# Mutating a minibinder against a Sphingopyxis lipoprotein

Target, a Sphingopyxis lipoprotein or possibly one domain of it: MSRVKAAVAIAIALLFSGCTDFPRDPANSLDKIRASGTIRVGTEQDLPPEARTLVEQVETAAGAKAELRRGALEPLLDKLETGEIDLVVAPFTKKTPWATMSALSPPVRTEGQGEQTVEWRAAMRSGENRWIMLVETSARKVARPKAAP

Starting minibinder, 68 residues: DDDFEYDFSKYELSKSMKKSIKKAKIIHKILVEILKEEGEYSEKSAKKLKNFLYKTLYLKWKSILLNN

Predicted complex (target, then binder):
């Protein structure tokens, strides 16, 4: 046990140290959202409680307010990838390949059974790493009903 | 800690990020051998170590990406 714990501590130090360079976000989505104070959020329908909480967490983390826009999923995902909107919040099926051009958050709500199962997630524009990380972090907070110390 | 696996495929990965993931995979193999030597190996313990190493990268990258 102590040998394993010592090895893990060394491993953490090795992984946490060193320089990492990141590609620049091509559209600078997070910077633009912070500057405008607005997050353009596409939805198909009214958001269930967990999805509303996700949007609220994203608002807090970004320092901006959500502006909801109603539409069908495929057109919303098209607008997301052109940069017309910043976020899509929707129920996705297990066969999410149709939305693979977008980055997806962890699920914040699961509904249904078997092949009818849908997972409520946020979708973000591909390549916008800073924006994606902000939304993923927010989704992980919502998806944990008990906060870890 | 959350229940979700750390998956980096949604990000645009730089060469340095890919190298860090590769380094984490090598470290995981070494730690698994130490688990075996200590009689503590299981698929569960090996998976927990892998998730912990990836969480370390995630937290580092979150700090860099969101605090700059």
């Amino acid at each position: 046990m102590s040998r394993v714990k010592a090895a893990v501590a060394i491993a953490i130090a090795l992984l946490f140290s060193g320089c990492t360079d990141f590609p620049r976000d091509p559209a600078n989505s997070l910077d633009k959202i912070r500057a405008s104070g607005t997050i353009r959020v596409g939805t198909e329908q009214d958001l269930p409680p967990e999805a509303r909480t996700l949007v609220e967490q994203v608002e807090t983390a970004a320092g901006a307010k959500a502006e909801l826009r109603r539409g069908a999923l495929e057109p919303l995902l098209d607008k997301l990838e052109t940069g017309e909107i910043d976020l899509v919040v929707a129920p996705f099926t297990k066969k999410t390949p149709w939305a693979t051009m977008s980055a997806l958050s962890p699920p914040v709500r699961t509904e249904g059974q078997g092949e009818q199962t849908v997972e409520w997630r946020a979708a973000m524009r591909s390549g916008e790493n800073r924006w994606i990380m902000l939304v993923e972090t927010s989704a992980r907070k919502v998806a944990r009903p008990k906060a870890a110390p | 800690d959350d229940d979700f696996e750390y998956d980096f495929s949604k990000y645009e990965l730089s060469k340095s990020m890919k190298k860090s993931i590769k380094k984490a995979k090598i470290i995981h193999k070494i730690l698994v051998e130490i688990l075996k030597e200590e009689g503590e190996y299981s698929e569960k313990s090996a998976k927990k170590l892998k998730n912990f190493l990836y969480k370390t990268l995630y937290l580092k990258w979150k700090s860099i990406l969101l605090n700059n």

The site comprised the target's largely hydrophobic N-terminal helix, the following loop around Phe22, and a surface running from Asn129 to Arg144, bordered by Ala103 and Pro106. Both binder helices lay against the N-terminal helix, while the binder's opening loop and the end of helix 2 covered much of the rest. All structures and binding outcomes here were computed from modelled interfaces, not measured. Each variant was made from, and compared with, the best design so far, called the reference.

1. Glu40Tyr+Leu53Arg left the binder's predicted hold on the target looser. In the loop between the helices, Tyr40 still touched target Met1 but lost the glutamate's hydrogen bond to its backbone. In helix 2, Arg53 only grazed target Leu15, against which the leucine had packed. Either loss could have been responsible, and the starting design remained the reference.

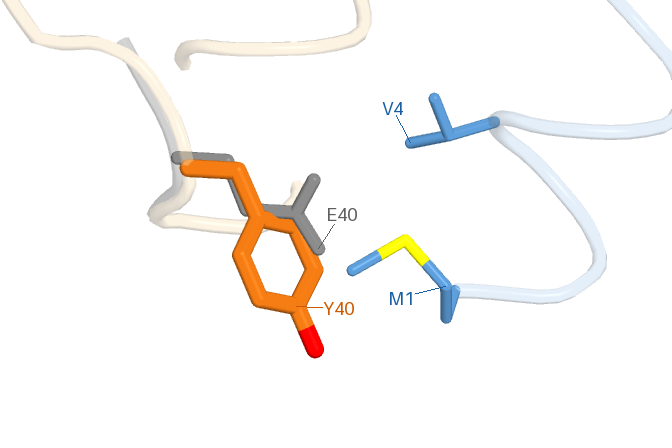
Glu40Tyr beside target Met1 and Val4, with the old side chain gray, the new one orange and target residues blue. Dashes in these pictures mark polar contacts in a single prediction; the text goes by what most predictions agree on, which may be fewer bonds.

2. With Tyr11Glu, the binder was predicted to bind far less readily. In the opening loop, Tyr11 had rested against target Asn129, Ile132 and Met133 and hydrogen-bonded to Glu136. The variant could not be placed reliably, so its contacts were unknown. Removing the ring and bringing a negative charge near Glu136 were plausible causes.

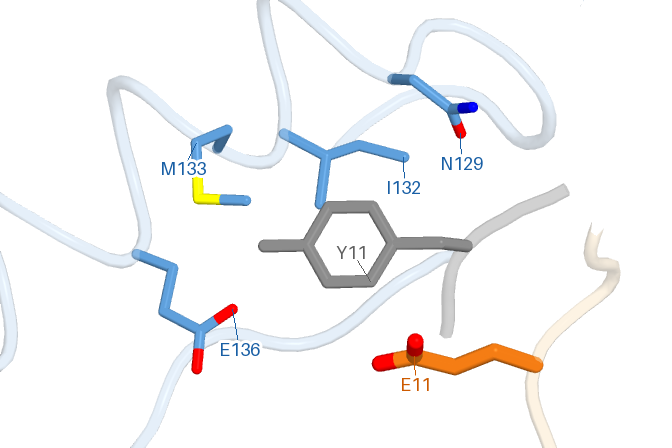
Tyr11Glu, laid onto the reference pose, with target Asn129, Ile132, Met133 and Glu136.

3. Met17His was predicted to strongly disfavor complex formation. Both side chains reached target Phe22 from helix 1, so the contacts did not explain the drop. Flexible, nonpolar methionine may have suited the phenyl ring better than a polar imidazole.

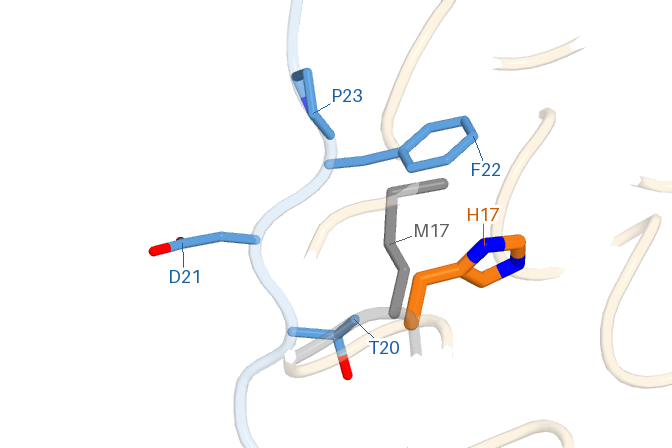
Met17His beside the target loop from Thr20 to Pro23.

4. The Ser14Lys change seemed to hurt predicted binding. Just before helix 1, Ser14 had hydrogen-bonded to the backbone of target Asp21. Lysine lay against Asp21 and Pro23 without that bond, suggesting that a short hydroxyl was worth more here than added bulk.

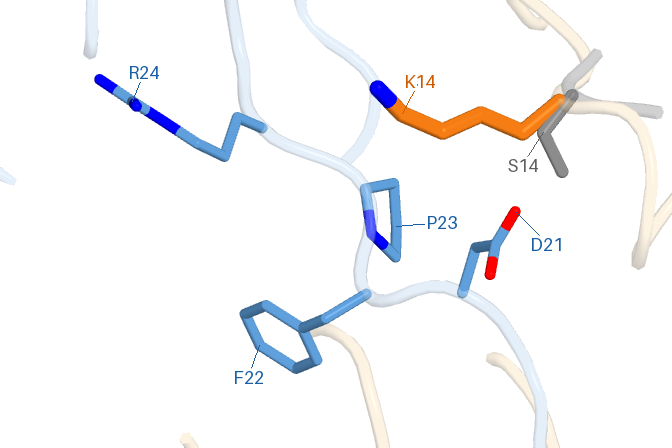
Ser14Lys with target Asp21, Phe22, Pro23 and Arg24.

5. Versus the reference, Glu5Lys+Lys10Arg was predicted to bind about equally well. Binder position 5 kept its backbone hydrogen bond to target Arg140. Arg10 preserved the salt bridge to target Glu136 and added a hydrogen bond to the Leu104 backbone, but sat near target Arg121 and Arg140. Repulsion, along with binder Phe4 losing its proline contacts, may have offset the gain. Neither mutation was kept.

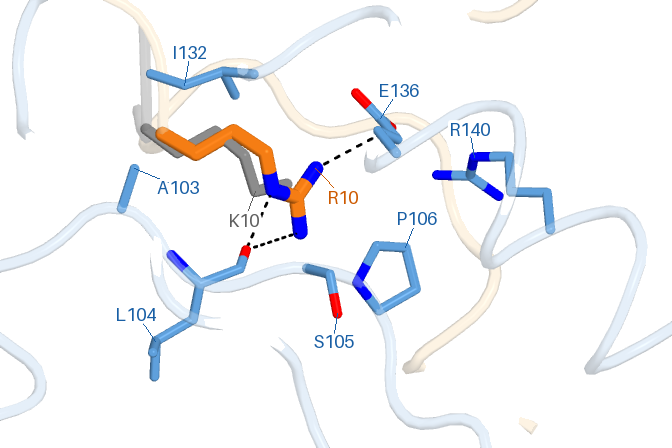
Lys10Arg with target Ala103, Leu104, Pro106, Ile132, Glu136 and Arg140.

6. Asp1Arg+Leu31Phe left the modelled hold about as it was. Either residue at binder position 1 merely brushed target Arg144. In helix 1, Phe31 extended the leucine's contact with target Ala7 to Val8 and Ala11, but other helix 1 contacts with target Val4 and Leu15 disappeared, perhaps cancelling the benefit. The reference was unchanged.

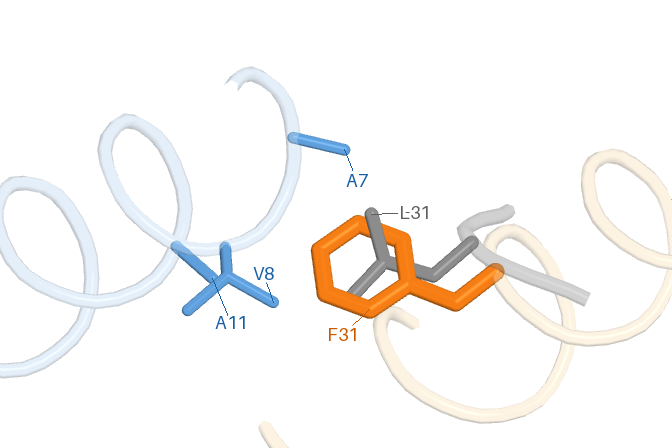
Leu31Phe beside target Ala7, Val8 and Ala11.

7. Carrying Leu57Met, the binder was expected to bind less readily. Leu57 in helix 2 had packed against target Leu15, which methionine scarcely reached, and nearby binder Lys60 lost its hydrogen bond to the target Ser17 backbone. Branched leucine may have seated this stretch better.

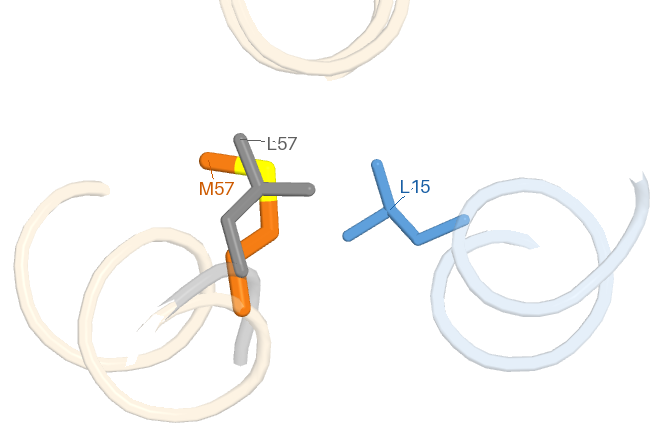
Leu57Met beside target Leu15.

8. Lys23Gly likely left complex formation unaffected, according to the prediction. Glycine gave up the lysine's hydrogen bond to the target Leu14 backbone and its packing against Leu15, while binder Ser14 picked up target Pro23. These helix 1 contacts appeared dispensable, although the mutation was not adopted.

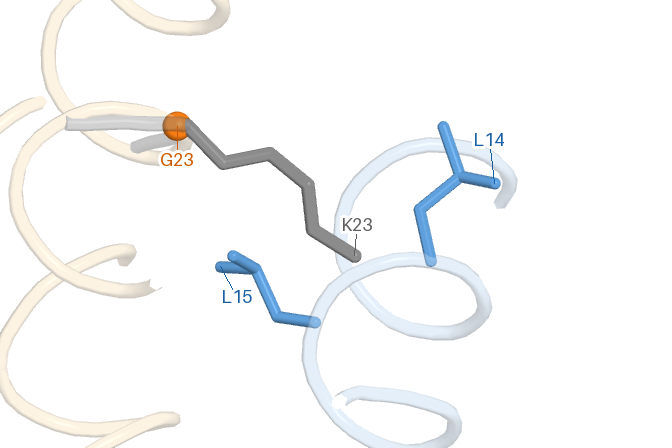
Lys23Gly with target Leu14 and Leu15.

9. The Asp3Phe+Phe4Asp change seemed to do nothing to computed binding. In the opening loop, Phe4 had touched target Pro106, Pro107 and Ala143 and made a backbone hydrogen bond to Arg140. Asp4 exchanged these for a salt bridge to target Arg144, which position 3 only skimmed before and after. The two mutations' effects could not be separated, and neither was retained.

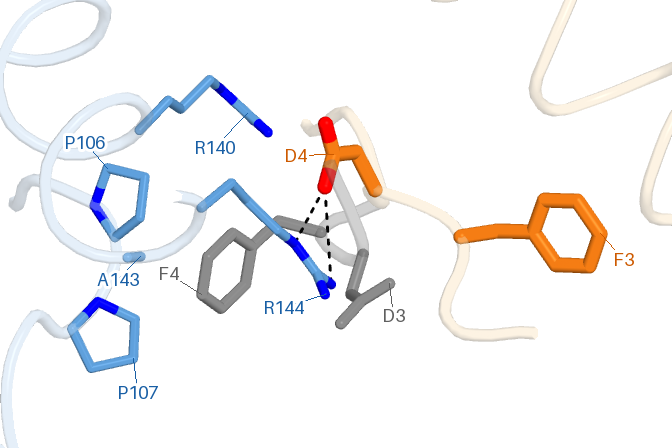
Asp3Phe+Phe4Asp with target Pro106, Pro107, Arg140, Ala143 and Arg144.

10. Versus the reference, Asp1Ile+Glu38Lys bound about equally well in the model. Ile1 found no lasting contact. At the end of helix 1, Lys38 still lay against target Arg3 and Val4 but lost the salt bridge to Arg3, suggesting that this ion pair contributed little. The starting design stayed the reference.

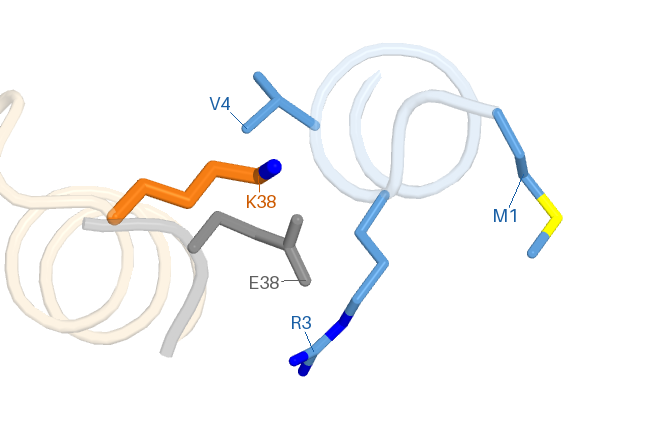
Glu38Lys beside target Met1, Arg3 and Val4.

11. Tyr58Phe left the predicted hold tighter, and this variant became the reference. The helix 2 ring stayed against target Met133 and Glu136, while the hydrogen bond to Thr137 went with the hydroxyl. The contacts alone did not explain the gain. Possibly that bond had not repaid the cost of stripping water from the hydroxyl.

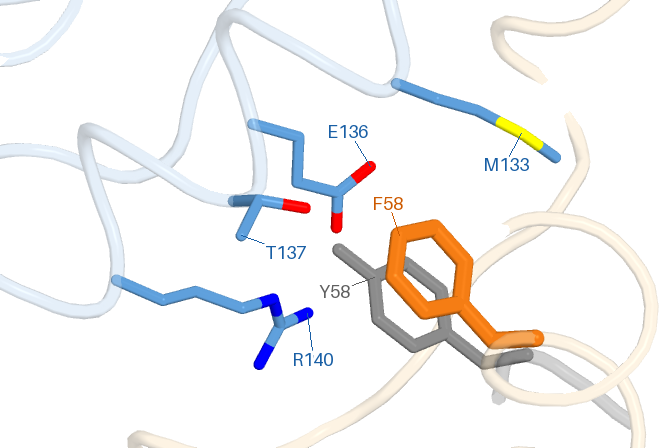
Tyr58Phe with target Met133, Glu136, Thr137 and Arg140.

12. With Phe4Asp, the binder was now predicted to bind less readily. In the new reference, Phe4 showed only its backbone hydrogen bond to target Arg140, which aspartate replaced with a salt bridge to Arg144. Variant 9 had tolerated this mutation alongside Phe3 and Tyr58, so its cost apparently depended on context, in a way the contacts did not reveal.

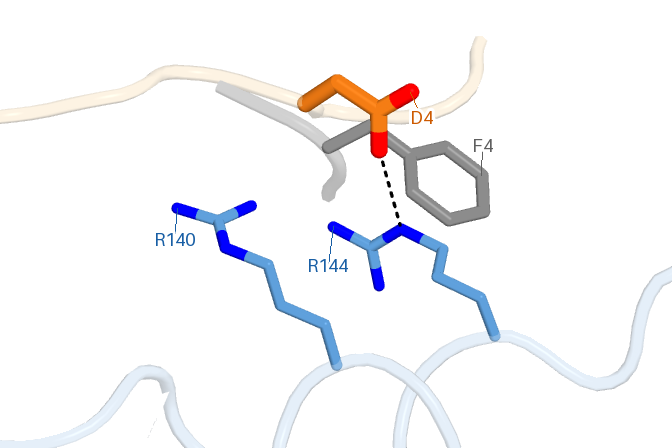
Phe4Asp beside target Arg140 and Arg144.

13. Leu65Val strongly disfavored complex formation in the model. Near the end of helix 2, Leu65 had spanned target Phe22, Arg130 and Met133, with a backbone hydrogen bond to Arg130. Valine touched Asn129, Arg130 and Met133 but lost both Phe22 and the bond. It was probably too short to bridge the target's loop and helix, and its beta branching suited a helix less well.

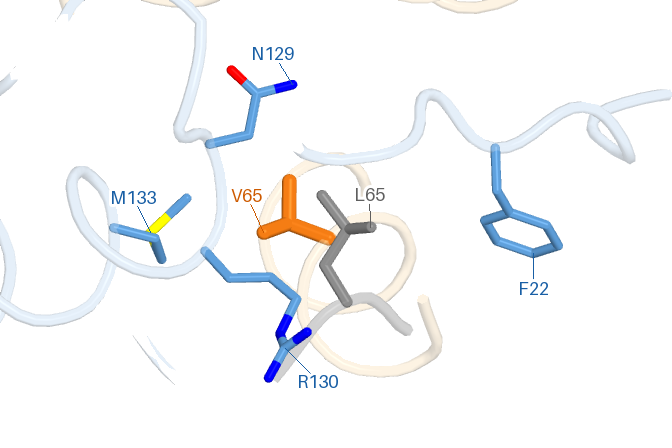
Leu65Val among target Phe22, Asn129, Arg130 and Met133.

14. The Leu57Met+Leu66Glu change seemed to hurt predicted binding badly. Met57 kept contact with target Leu15 this time, whereas Glu66 lost all the leucine's packing against target Arg130, Met133 and Leu134. That pointed toward position 66, though Leu57Met alone had also been unfavorable earlier.

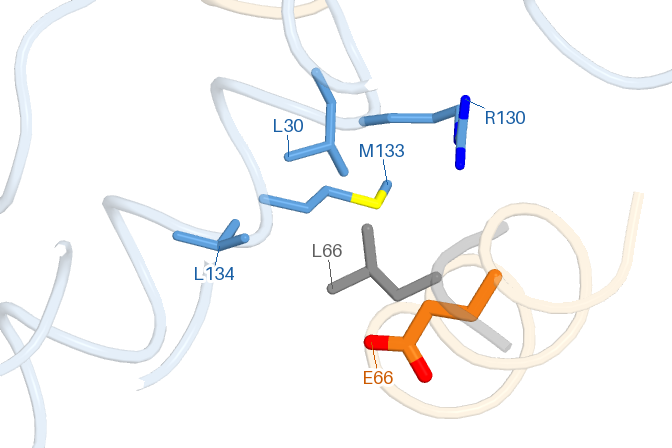
Leu66Glu in the double mutant, with target Leu30, Arg130, Met133 and Leu134.

15. Versus the reference, Leu66Glu alone was predicted to bind far worse. Glutamate again made no stable contact, and neighboring binder Leu65 lost its backbone hydrogen bond to target Arg130. This mutation was therefore sufficient for a large loss, probably because a carboxylate could not replace leucine on a mostly nonpolar patch.

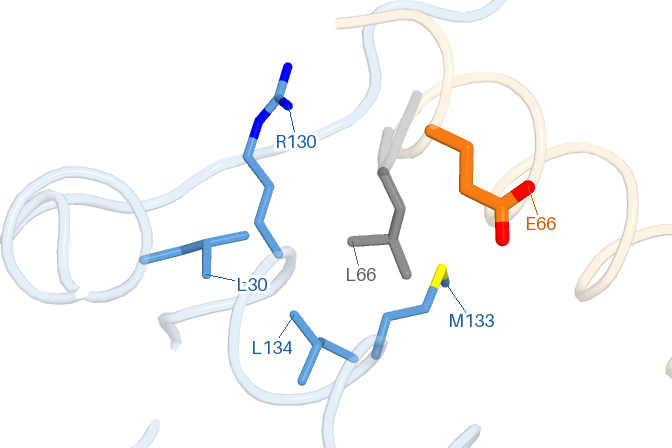
Leu66Glu alone, with target Leu30, Arg130, Met133 and Leu134.

16. Ser20Asp+Lys60Glu left the computed hold looser. Position 20 in helix 1 made only glancing contacts either way. In helix 2, Lys60 had hydrogen-bonded to the backbone of target Leu15, Phe16 and Ser17, where the N-terminal helix ended. Glu60 kept only the packing against Phe16. A helix's C-terminal end exposes carbonyls that favor a positive donor, making Lys60Glu the likelier cause, although it was not tested alone.

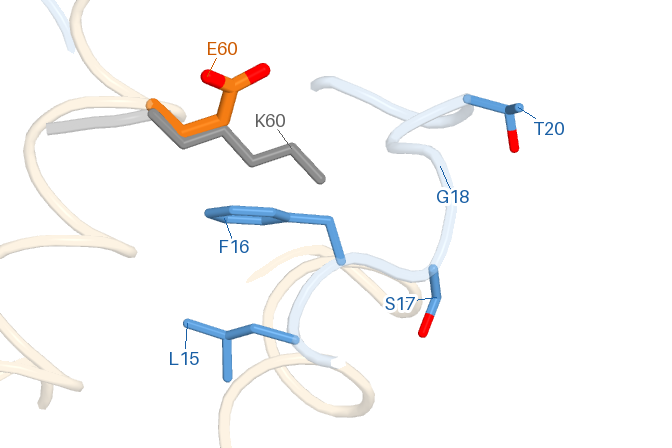
Lys60Glu with target Leu15, Phe16, Ser17, Gly18 and Thr20.

17. Given Glu40Phe+Leu49Phe, the binder was predicted to bind more readily, and both mutations joined the reference. Phe40 settled against target Met1, which Glu40 had hardly touched in the preceding reference. In helix 2, Phe49 packed against target Val4 and Val8, where leucine had only grazed Val8. Fuller coverage of this hydrophobic stretch probably helped, but neither ring could be credited alone, and an aromatic at position 40 had also been part of unfavorable variant 1.

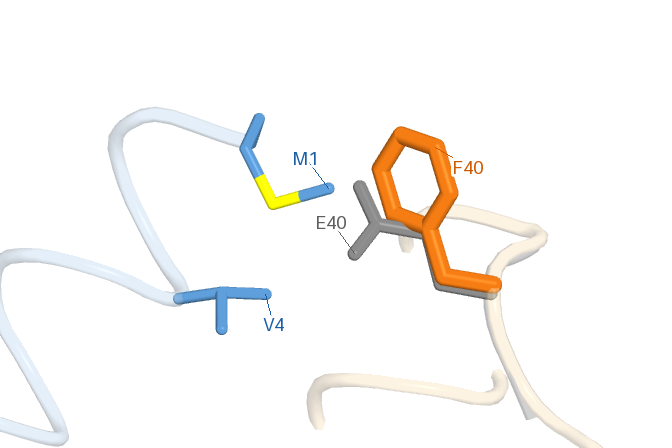
Glu40Phe beside target Met1 and Val4.

18. Tyr6His+Leu65Asn was computed to disfavor complex formation strongly. Binder Tyr6 had lain against target Arg140, and Leu65 against target Phe22, Arg130 and Met133. No dependable arrangement emerged for the variant. A short, polar residue at position 65 was a plausible cause given the valine result, but His6 could also have contributed.

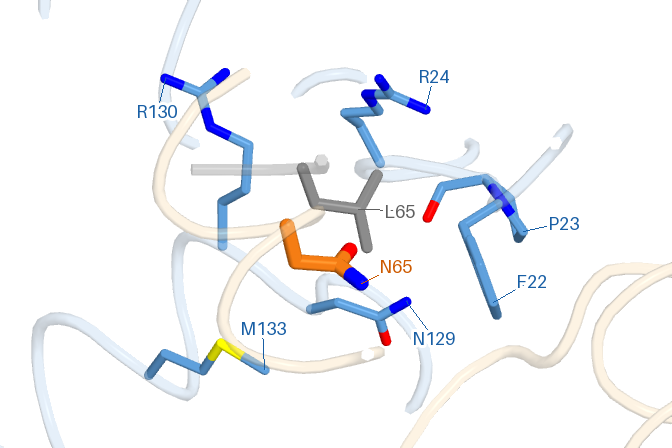
Leu65Asn with target Phe22, Pro23, Arg24, Asn129, Arg130 and Met133.

The best design was variant 17, carrying Glu40Phe+Leu49Phe+Tyr58Phe. Its interface was modelled with confidence, and it was predicted to bind far better than the starting design.

Final sequence: DDDFEYDFSKYELSKSMKKSIKKAKIIHKILVEILKEEGFYSEKSAKKFKNFLYKTLFLKWKSILLNN

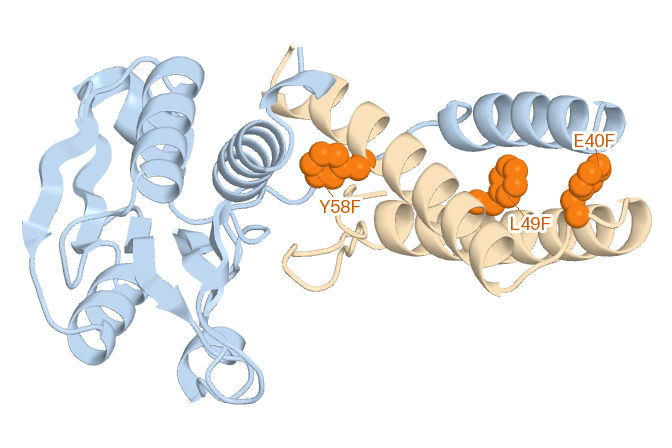
The final complex, with the target pale blue, the binder pale orange and the side chains that differ from the start as orange spheres.

The predictions favored a binder that covered target Phe22 and the patch around Met133 with hydrophobic side chains: tyrosine at binder position 11, methionine at 17 and leucines at 65 and 66. The charged, polar or shorter replacements tried there accompanied the largest losses. At position 58, phenylalanine was preferred to tyrosine. Along the target's N-terminal helix, the predictions favored phenylalanines at 40 and 49 together, leucine over methionine at 57, and possibly leucine at 53.

The polar groups that appeared most worth keeping met the target's backbone: serine at 14 and, less certainly, lysine at 60. Lysine at 14 was best avoided, as were probably glutamate at 60 and, depending on context, aspartate at 4. Binder positions 1, 3, 5, 10, 23, 31 and 38 tolerated the mutations tried, mostly in pairs, without predicted gain.